Side-chain swaps in a nanobody against a Helicobacter MPN domain protein

A phenylalanine in a surface loop marks this site on the target, an MPN domain-containing protein from Helicobacter. A second phenylalanine precedes it, and a helix bearing leucines lies nearby. The binder is a 113-residue nanobody. All structures and outcomes here are computed predictions, untested by experiment.

Target sequence: MQLLIPSPLWEQILAHAKSQAPKECCGYMLGRSEGESNILTHFYAMSNIHPQPKEHFSFSPAEQLKVLREFSHLQIIGIYHSHPHSKPIPSQEDRAFMFFETYSNLIISLQGGISFASYRKINQEVQSESVKIYNTL

Starting binder: DVQLQASGGGSVQAGGSLRLSCVASQNVSSFMITGWYRQVPGSQRERVALIWNGNPVYAGSVEGRFTISRDNAKNSIYLQMNNLKPEDSAVYYCRAEGRKSYWGQGTQVTVSS

Structure prediction before any mutation:
Amino acid sequence: MQLLIPSPLWEQILAHAKSQAPKECCGYMLGRSEGESNILTHFYAMSNIHPQPKEHFSFSPAEQLKVLREFSHLQIIGIYHSHPHSKPIPSQEDRAFMFFETYSNLIISLQGGISFASYRKINQEVQSESVKIYNTL
Amino acid sequence: DVQLQASGGGSVQAGGSLRLSCVASQNVSSFMITGWYRQVPGSQRERVALIWNGNPVYAGSVEGRFTISRDNAKNSIYLQMNNLKPEDSAVYYCRAEGRKSYWGQGTQVTVSS
Repeated sequence: MQLLIPSPLWEQILAHAKSQAPKECCGYMLGRSEGESNILTHFYAMSNIHPQPKEHFSFSPAEQLKVLREFSHLQIIGIYHSHPHSKPIPSQEDRAFMFFETYSNLIISLQGGISFASYRKINQEVQSESVKIYNTL
Repeated sequence: DVQLQASGGGSVQAGGSLRLSCVASQNVSSFMITGWYRQVPGSQRERVALIWNGNPVYAGSVEGRFTISRDNAKNSIYLQMNNLKPEDSAVYYCRAEGRKSYWGQGTQVTVSS
């Protein structure tokens, strides 16, 4: 299992996370799946509508529907969110949010610098996956 | 393991109508997302219409012409396609997305001008 991220898209996701701190950022990852690999080709920065956005995130249902309508030619391959003040380890709430087994769940930490991890929930078990950030030619 | 059986494809003249059906082998209401995709040769599958949390969502190219519905008692998802255009010609696939996700085998729709 792995998540493949082109370096330009990685930098844009990082910029989104930094721009929203100390609030958690969140968004959709879109692209394609090839075997056990999820390949990012586009992302959509989502609004965090949670009433306590420094410690939590929630998607707007209206924005979720907008993404599904506007990006009909891309597969949703997962979600990302940030931990401005904690390690890139899923909380119990994050684990409960993980529903689709096909989704990569990328967590970006801004605590003491940049760190990240990605997870999938398969057979009710949260498992880490490799994240590969690669240069496009 | 869930099986999806798609049917209702065929050939029609432009301006005609077809109704696609997809029967699931398990309770269709247990899936968060159910809907229809289409594919022409050489392209990726595109979302045509889906039901997400009871909310229908349509691609812009079909909005106002296609209607998705679900009948939980029959474990079935339907796509009513009206005012068909040659650009609607494709293989149509149903999909059910829950914890695990499944594809139907597809049904050919051909619209002649």

Residues are numbered sequentially along each chain, with no antibody numbering scheme. At the start, binder M32 and I33 in CDR1 rest on that phenylalanine, target F100. In CDR2, binder W52 and V57 lie against the helix around target L68. Binder R47, in the framework, hydrogen-bonds to the target backbone at the helix's end, and binder K100 in CDR3 forms a salt bridge with target E101. Every swap is in the binder, and each mutant is compared with the baseline, the best design so far.

1. Is G98I predicted to hurt binding? Yes, badly. Binder G98, in CDR3, only grazes target F99 and F100, and with isoleucine there the binder has no reliable pose. A greasy side chain might seem to suit aromatic neighbours, but this bulky, branched one may crowd the loop or alter its shape.

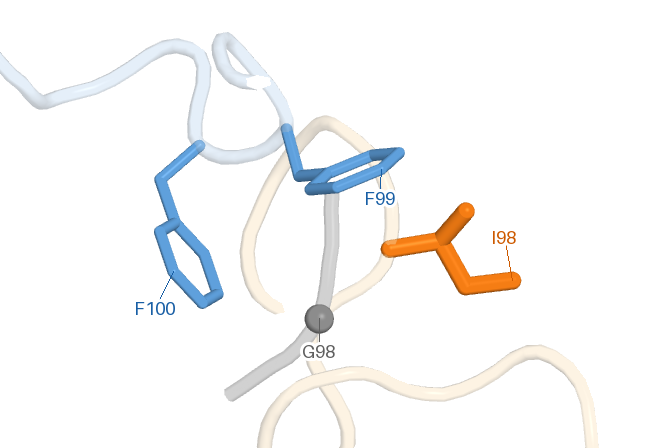
G98I beside target F99 and F100, with the old side chain in gray, the new one in orange and target residues in blue. Only one of the repeated predictions is pictured each time, with dashes for its possible hydrogen bonds; the description keeps to bonds found in a majority of the models.

2. Does the I33L mutant outperform the baseline in predicted binding? No, it falls far short. Binder I33 packs against target F100, whereas leucine keeps no consistent contact. Binder W52 and E97 take up contacts with F100, but W52 leaves target Q64 and the salt bridge to target E101 disappears. The two side chains are isomers, so shape probably matters here.

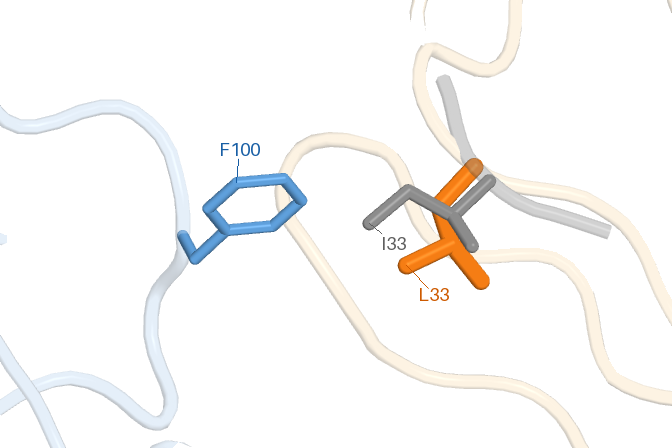
I33L with target F100.

3. Is V57R+G98Y predicted to bind less well than the baseline? Yes, far weaker binding is predicted. Binder V57 packs against target L68 and R69, G98 skims the phenylalanines, and the mutant cannot be placed with confidence. Arginine could bring like charge near target R69 and tyrosine could crowd CDR3, but their effects cannot be separated.

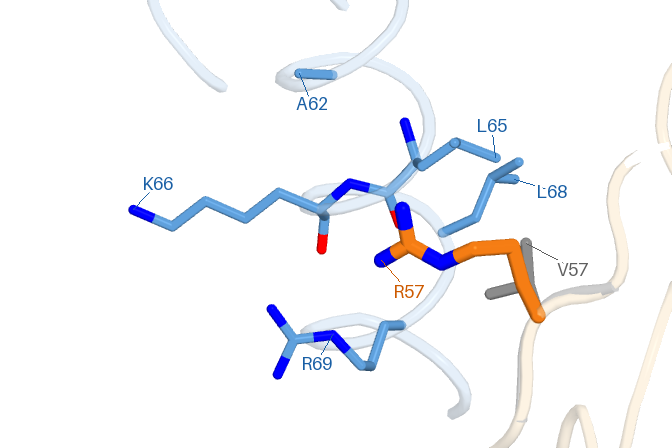
V57R, laid onto the earlier design's pose, with target L65, K66, L68 and R69.

4. What's the likely effect of I33M? A predicted gain in binding. Methionine packs against target F100 just as isoleucine does, so the contacts alone do not explain the gain. Its flexible, unbranched chain and polarizable sulfur may fit the ring better than either branched residue. I33M joins the baseline.

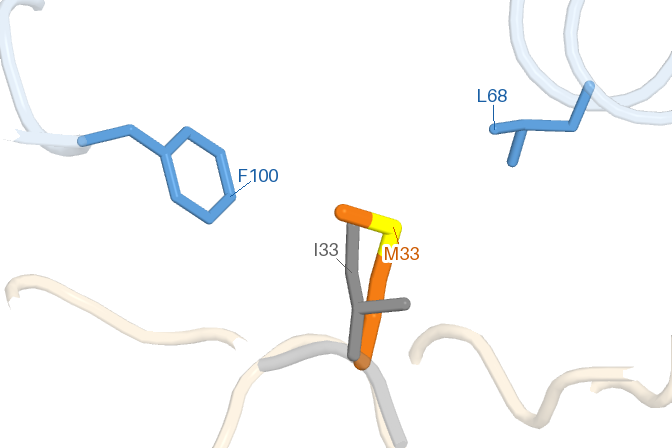
I33M with target L68 and F100.

5. Is L50Y+E97A expected to hurt binding? Yes, severely. Binder L50, in CDR2, rests on target L68, and E97, in CDR3, brushes target F100. With both replaced, no dependable pose emerges. Tyrosine may be too large for its place, or the glutamate may help support CDR3; either swap could be responsible.

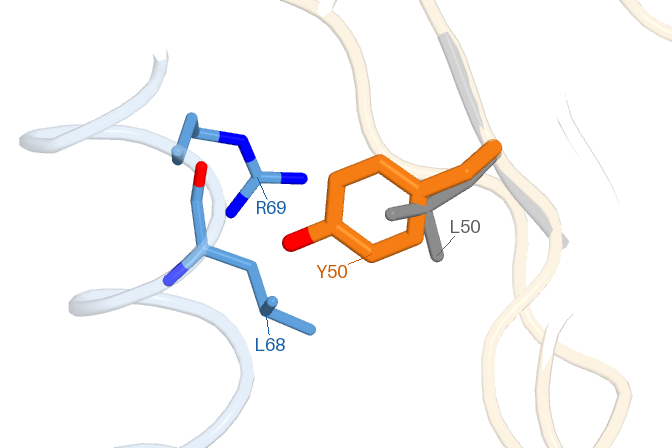
L50Y, laid onto the earlier design's pose, with target L68 and R69.

6. Does E97L+G98L beat the baseline in modelled binding? No, it does much worse. Both original residues lightly touch target F100, with G98 also near F99, and the double leucine mutant finds no convincing pose. Making this stretch of CDR3 greasier does not appear to help it meet the rings.

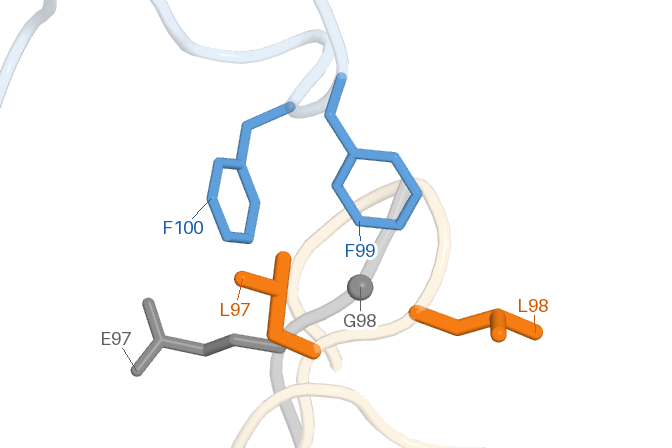
E97L+G98L, laid onto the earlier design's pose, with target F99 and F100.

7. Is weaker binding expected from G98N? No, comparable binding is expected. Asparagine packs against target F99, which glycine only grazes, and binder E97 settles onto target F100. Position 98 can therefore hold a side chain, perhaps because asparagine is compact, polar and tolerant of backbone shapes that suit glycine. The baseline keeps G98.

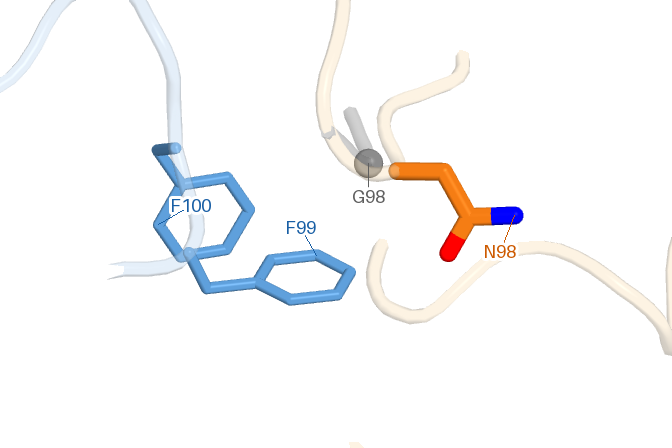
G98N with target F99 and F100.

8. What's the likely effect of G98L alone? A large predicted loss in binding. Leucine also packs against target F99, and binder N55 and E97 gain contacts. However, binder K100 loses its salt bridge to target E101 and its hydrogen bond to N123, while binder E46 leaves target H73. Leucine seems to fit only by displacing the surrounding interface.

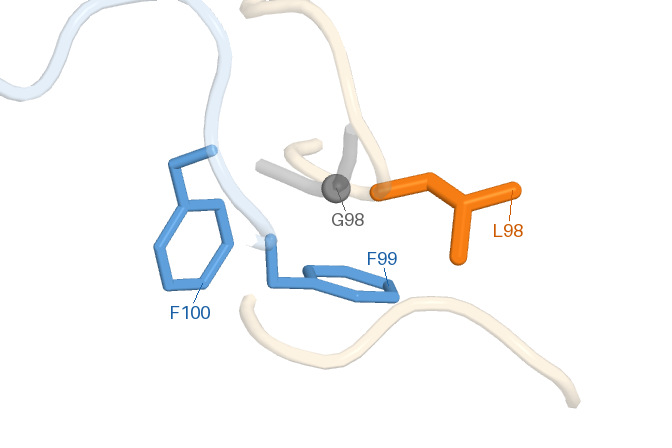
G98L with target F99 and F100.

9. Is A59N+G98A predicted to hurt binding? Yes, it hurts. Binder position 59, in CDR2, still only skims target S72, and alanine at 98 reaches the phenylalanines no better than glycine. Binder E63 gains a salt bridge to target R69 and E97 meets target F100, but binder M32 loses target F99 and K100 loses target N123. These losses may outweigh the gains, though neither swap can be singled out.

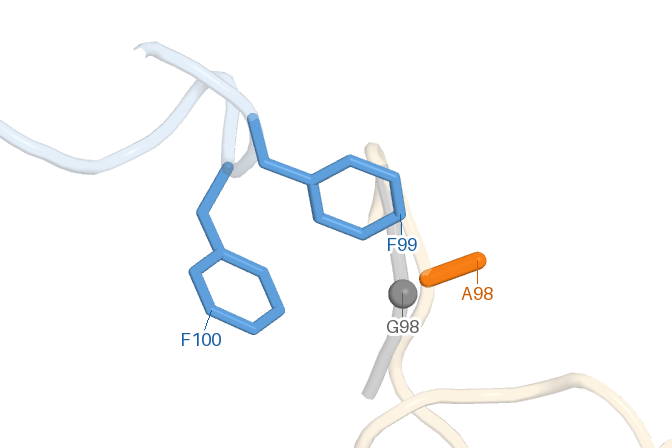
G98A with target F99 and F100.

10. Does Y58E outperform the baseline in predicted binding? No, they perform alike. Binder Y58, in CDR2, has only a glancing contact with target R69. Glutamate hydrogen-bonds to that arginine through its backbone, as does binder G60, but the new negative charge forms no salt bridge. The side chain probably points away from the target, and the swap is not kept.

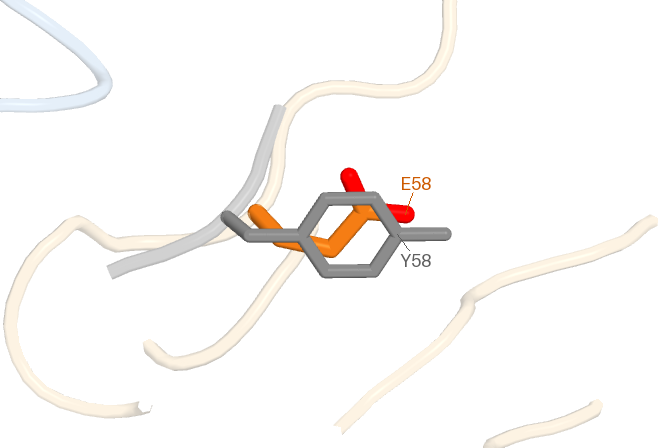
Y58E, with no target residue close enough to be drawn.

11. Is G98L+K100R expected to bind less well than the baseline? Yes, much weaker binding is expected. Binder K100 pairs with target E101 and hydrogen-bonds to N123. Arginine preserves the charge, yet the mutant has no trustworthy pose. Since G98L is already very damaging alone, this shows only that K100R does not rescue it.

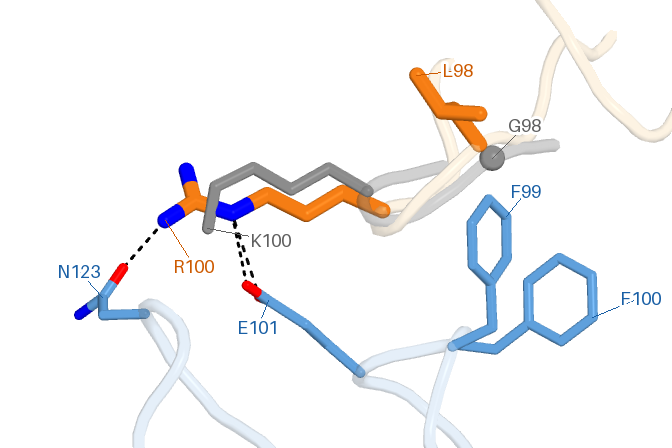
G98L+K100R with target F99, F100, E101 and N123.

12. What's the likely effect of N55Y+Y58S? A gain in modelled binding. In CDR2, binder N55 brushes target L65 while tyrosine makes no lasting contact, and serine at 58 stays as marginal to target R69 as the old tyrosine. The new packing comes from binder V57, which now reaches target L65. The pair may seat CDR2 better on the helix, and both swaps enter the baseline with the credit undivided.

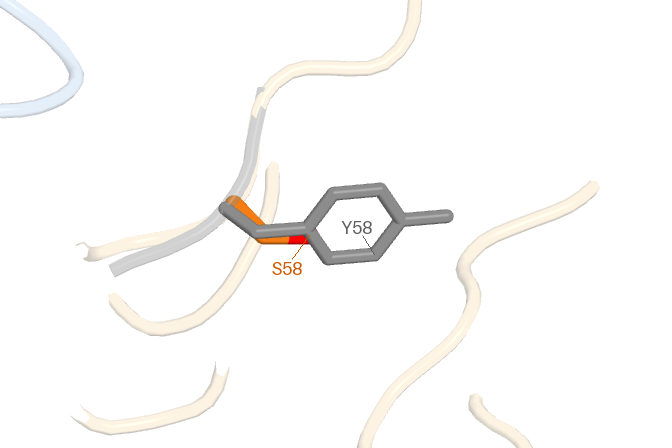
Y58S, which has no target residue near enough to show.

13. Is L50R expected to hurt binding? Yes, greatly. Binder L50 only just touches target L68 in this baseline, yet arginine leaves the complex without a reliable pose. A long, charged side chain probably sits poorly beside that leucine and target R69. Together with the tyrosine mutant, this suggests limited room at position 50.

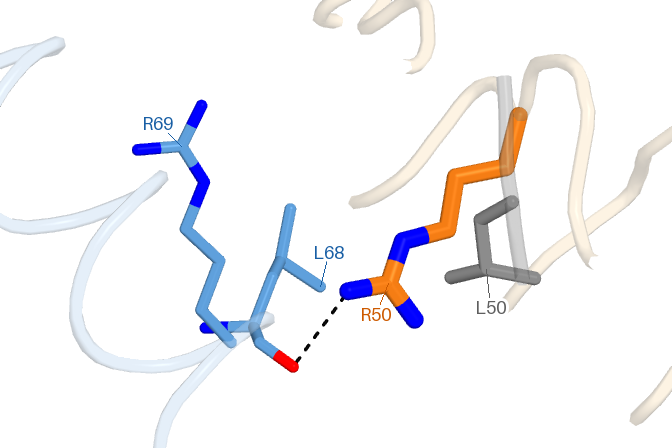
L50R with target L68 and R69.

14. Does W52F+G98R outperform the baseline in modelled binding? No, it underperforms. Binder W52 spans target P61, Q64, L65 and L68, and the smaller phenylalanine keeps all but P61. Arginine at 98 packs against target F99, while binder Y55 meets target L65 and E97 meets target F100. Reduced coverage of the helix or extra bulk in CDR3 could each account for the loss.

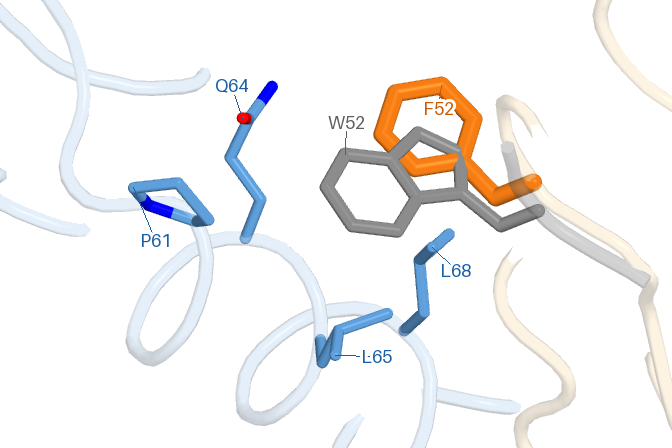
W52F with target P61, Q64, L65 and L68.

15. Is V57A predicted to bind less well than the baseline? Yes, far weaker binding is predicted. Valine packs against target L65, L68 and R69, but alanine retains only R69, and binder M33 comes off target F100. Binder Y55 reaches target L65 and the S58 backbone bonds to target R69, without making up the difference. Valine's methyl groups appear to supply important hydrophobic packing.

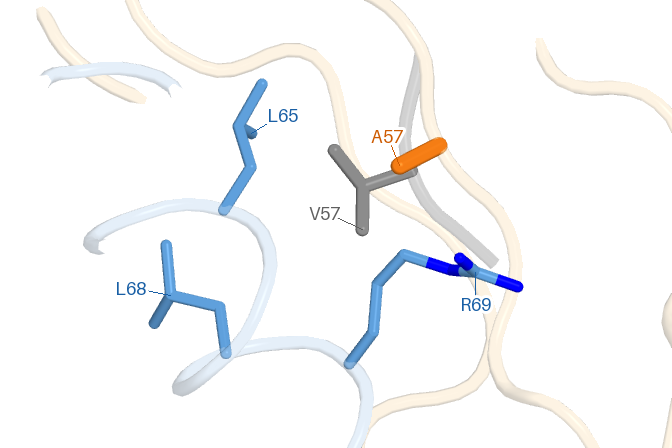
V57A with target L65, L68 and R69.

16. What's the likely effect of R99Y+S101D? A predicted gain in binding. In CDR3, binder R99 packs against target E101 and shares a backbone hydrogen bond with it; tyrosine bonds to the backbone of target F99 instead, and binder G98 takes over the bond to E101. Aspartate at 101 packs against target T102, where serine has no stable contact, and binder E97 rests on target F100. The loop seems to pair with the target in a better register. Neither swap is tested alone, and both join the baseline.

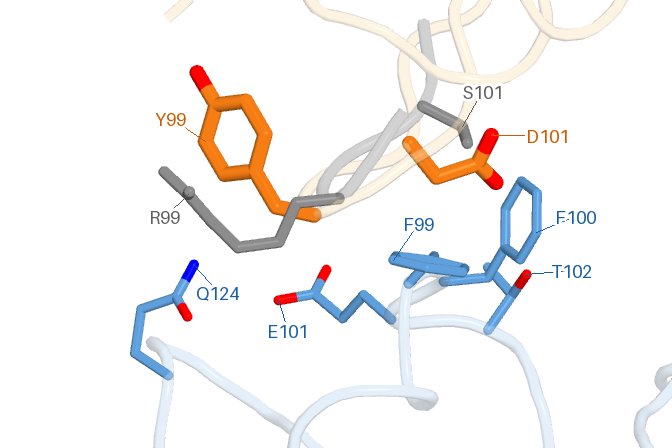
R99Y+S101D with target F99, F100, E101, T102 and Q124.

17. Is W52Y+S58Y predicted to hurt binding? Yes, it hurts. Tyrosine at 52 keeps target L68 and hydrogen-bonds to Q64, but gives up tryptophan's packing on Q64 and L65. Position 58 remains barely in touch with target R69. Binder V57 gains target L68, while G60 loses its backbone bond to target R69. A polar bond may be a poor trade for the broad indole ring, although restoring Y58 could also contribute.

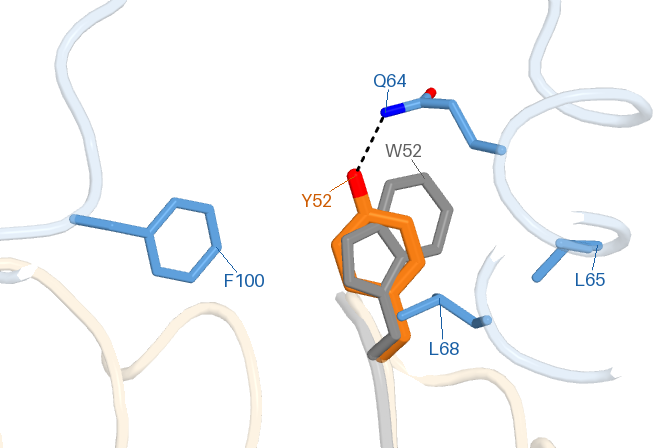
W52Y with target Q64, L65, L68 and F100.

18. Does V57A, made on the current baseline, outperform it in predicted binding? No, it does far worse. Valine here packs against target L65, whereas alanine touches R69 instead. Binder W52 also loses target L65, and G60 loses its bond to target R69. New contacts from binder L50, S58 and Y99 do not compensate. In both backgrounds, shortening this side chain seems to loosen the hold on the helix.

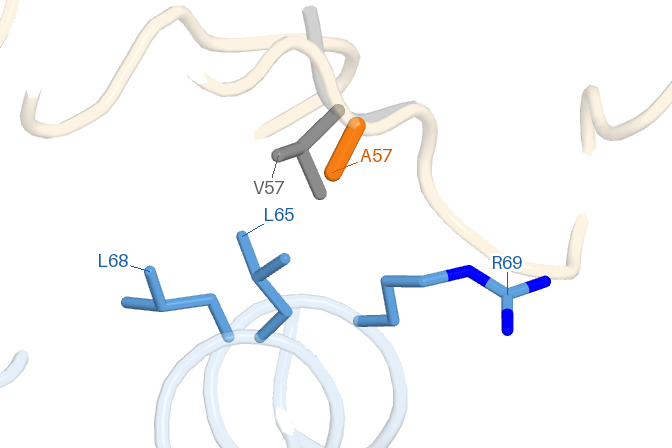
V57A in the later baseline, with target L65, L68 and R69.

The best design overall is mutant 16, which carries I33M+N55Y+Y58S+R99Y+S101D. It is predicted to bind far better than the starting nanobody, with a confidently modelled interface.

Final binder: DVQLQASGGGSVQAGGSLRLSCVASQNVSSFMMTGWYRQVPGSQRERVALIWNGYPVSAGSVEGRFTISRDNAKNSIYLQMNNLKPEDSAVYYCRAEGYKDYWGQGTQVTVSS

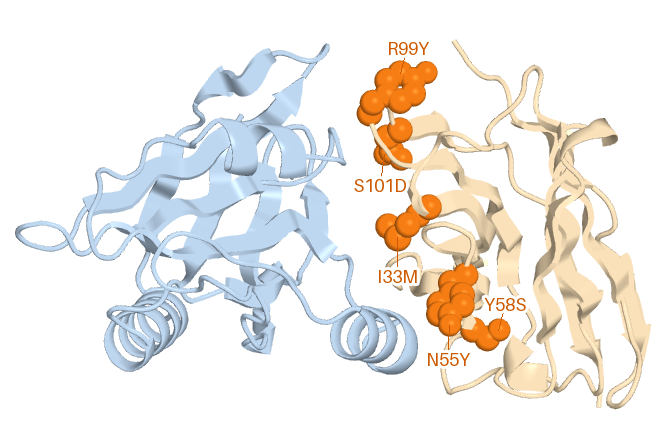
The whole final complex, with the target in pale blue, the binder in pale orange and side chains that differ from the start as orange spheres.

Against this target, the predictions favor hydrophobic packing on two patches, flanked by polar contacts. On target F100, they favor methionine at binder position 33 over isoleucine, and leucine least. On the helix around target L65 and L68, they favor valine at 57 over alanine and, on evidence from paired swaps only, tryptophan at 52 over smaller rings. N55Y+Y58S is favored as a pair, as is R99Y+S101D, which accompanies backbone pairing with target F99 and E101.

The final model also keeps binder M32 on the phenylalanines, R47 bonded to the target backbone at L68, F71 and L74, and K100 paired with target E101, though no mutant isolates their worth. The predictions favor leaving leucine at 50, avoiding arginine in particular, and keeping glycine or asparagine at 98. Above all, they weigh against bulky hydrophobic side chains at 98, however inviting the nearby rings look.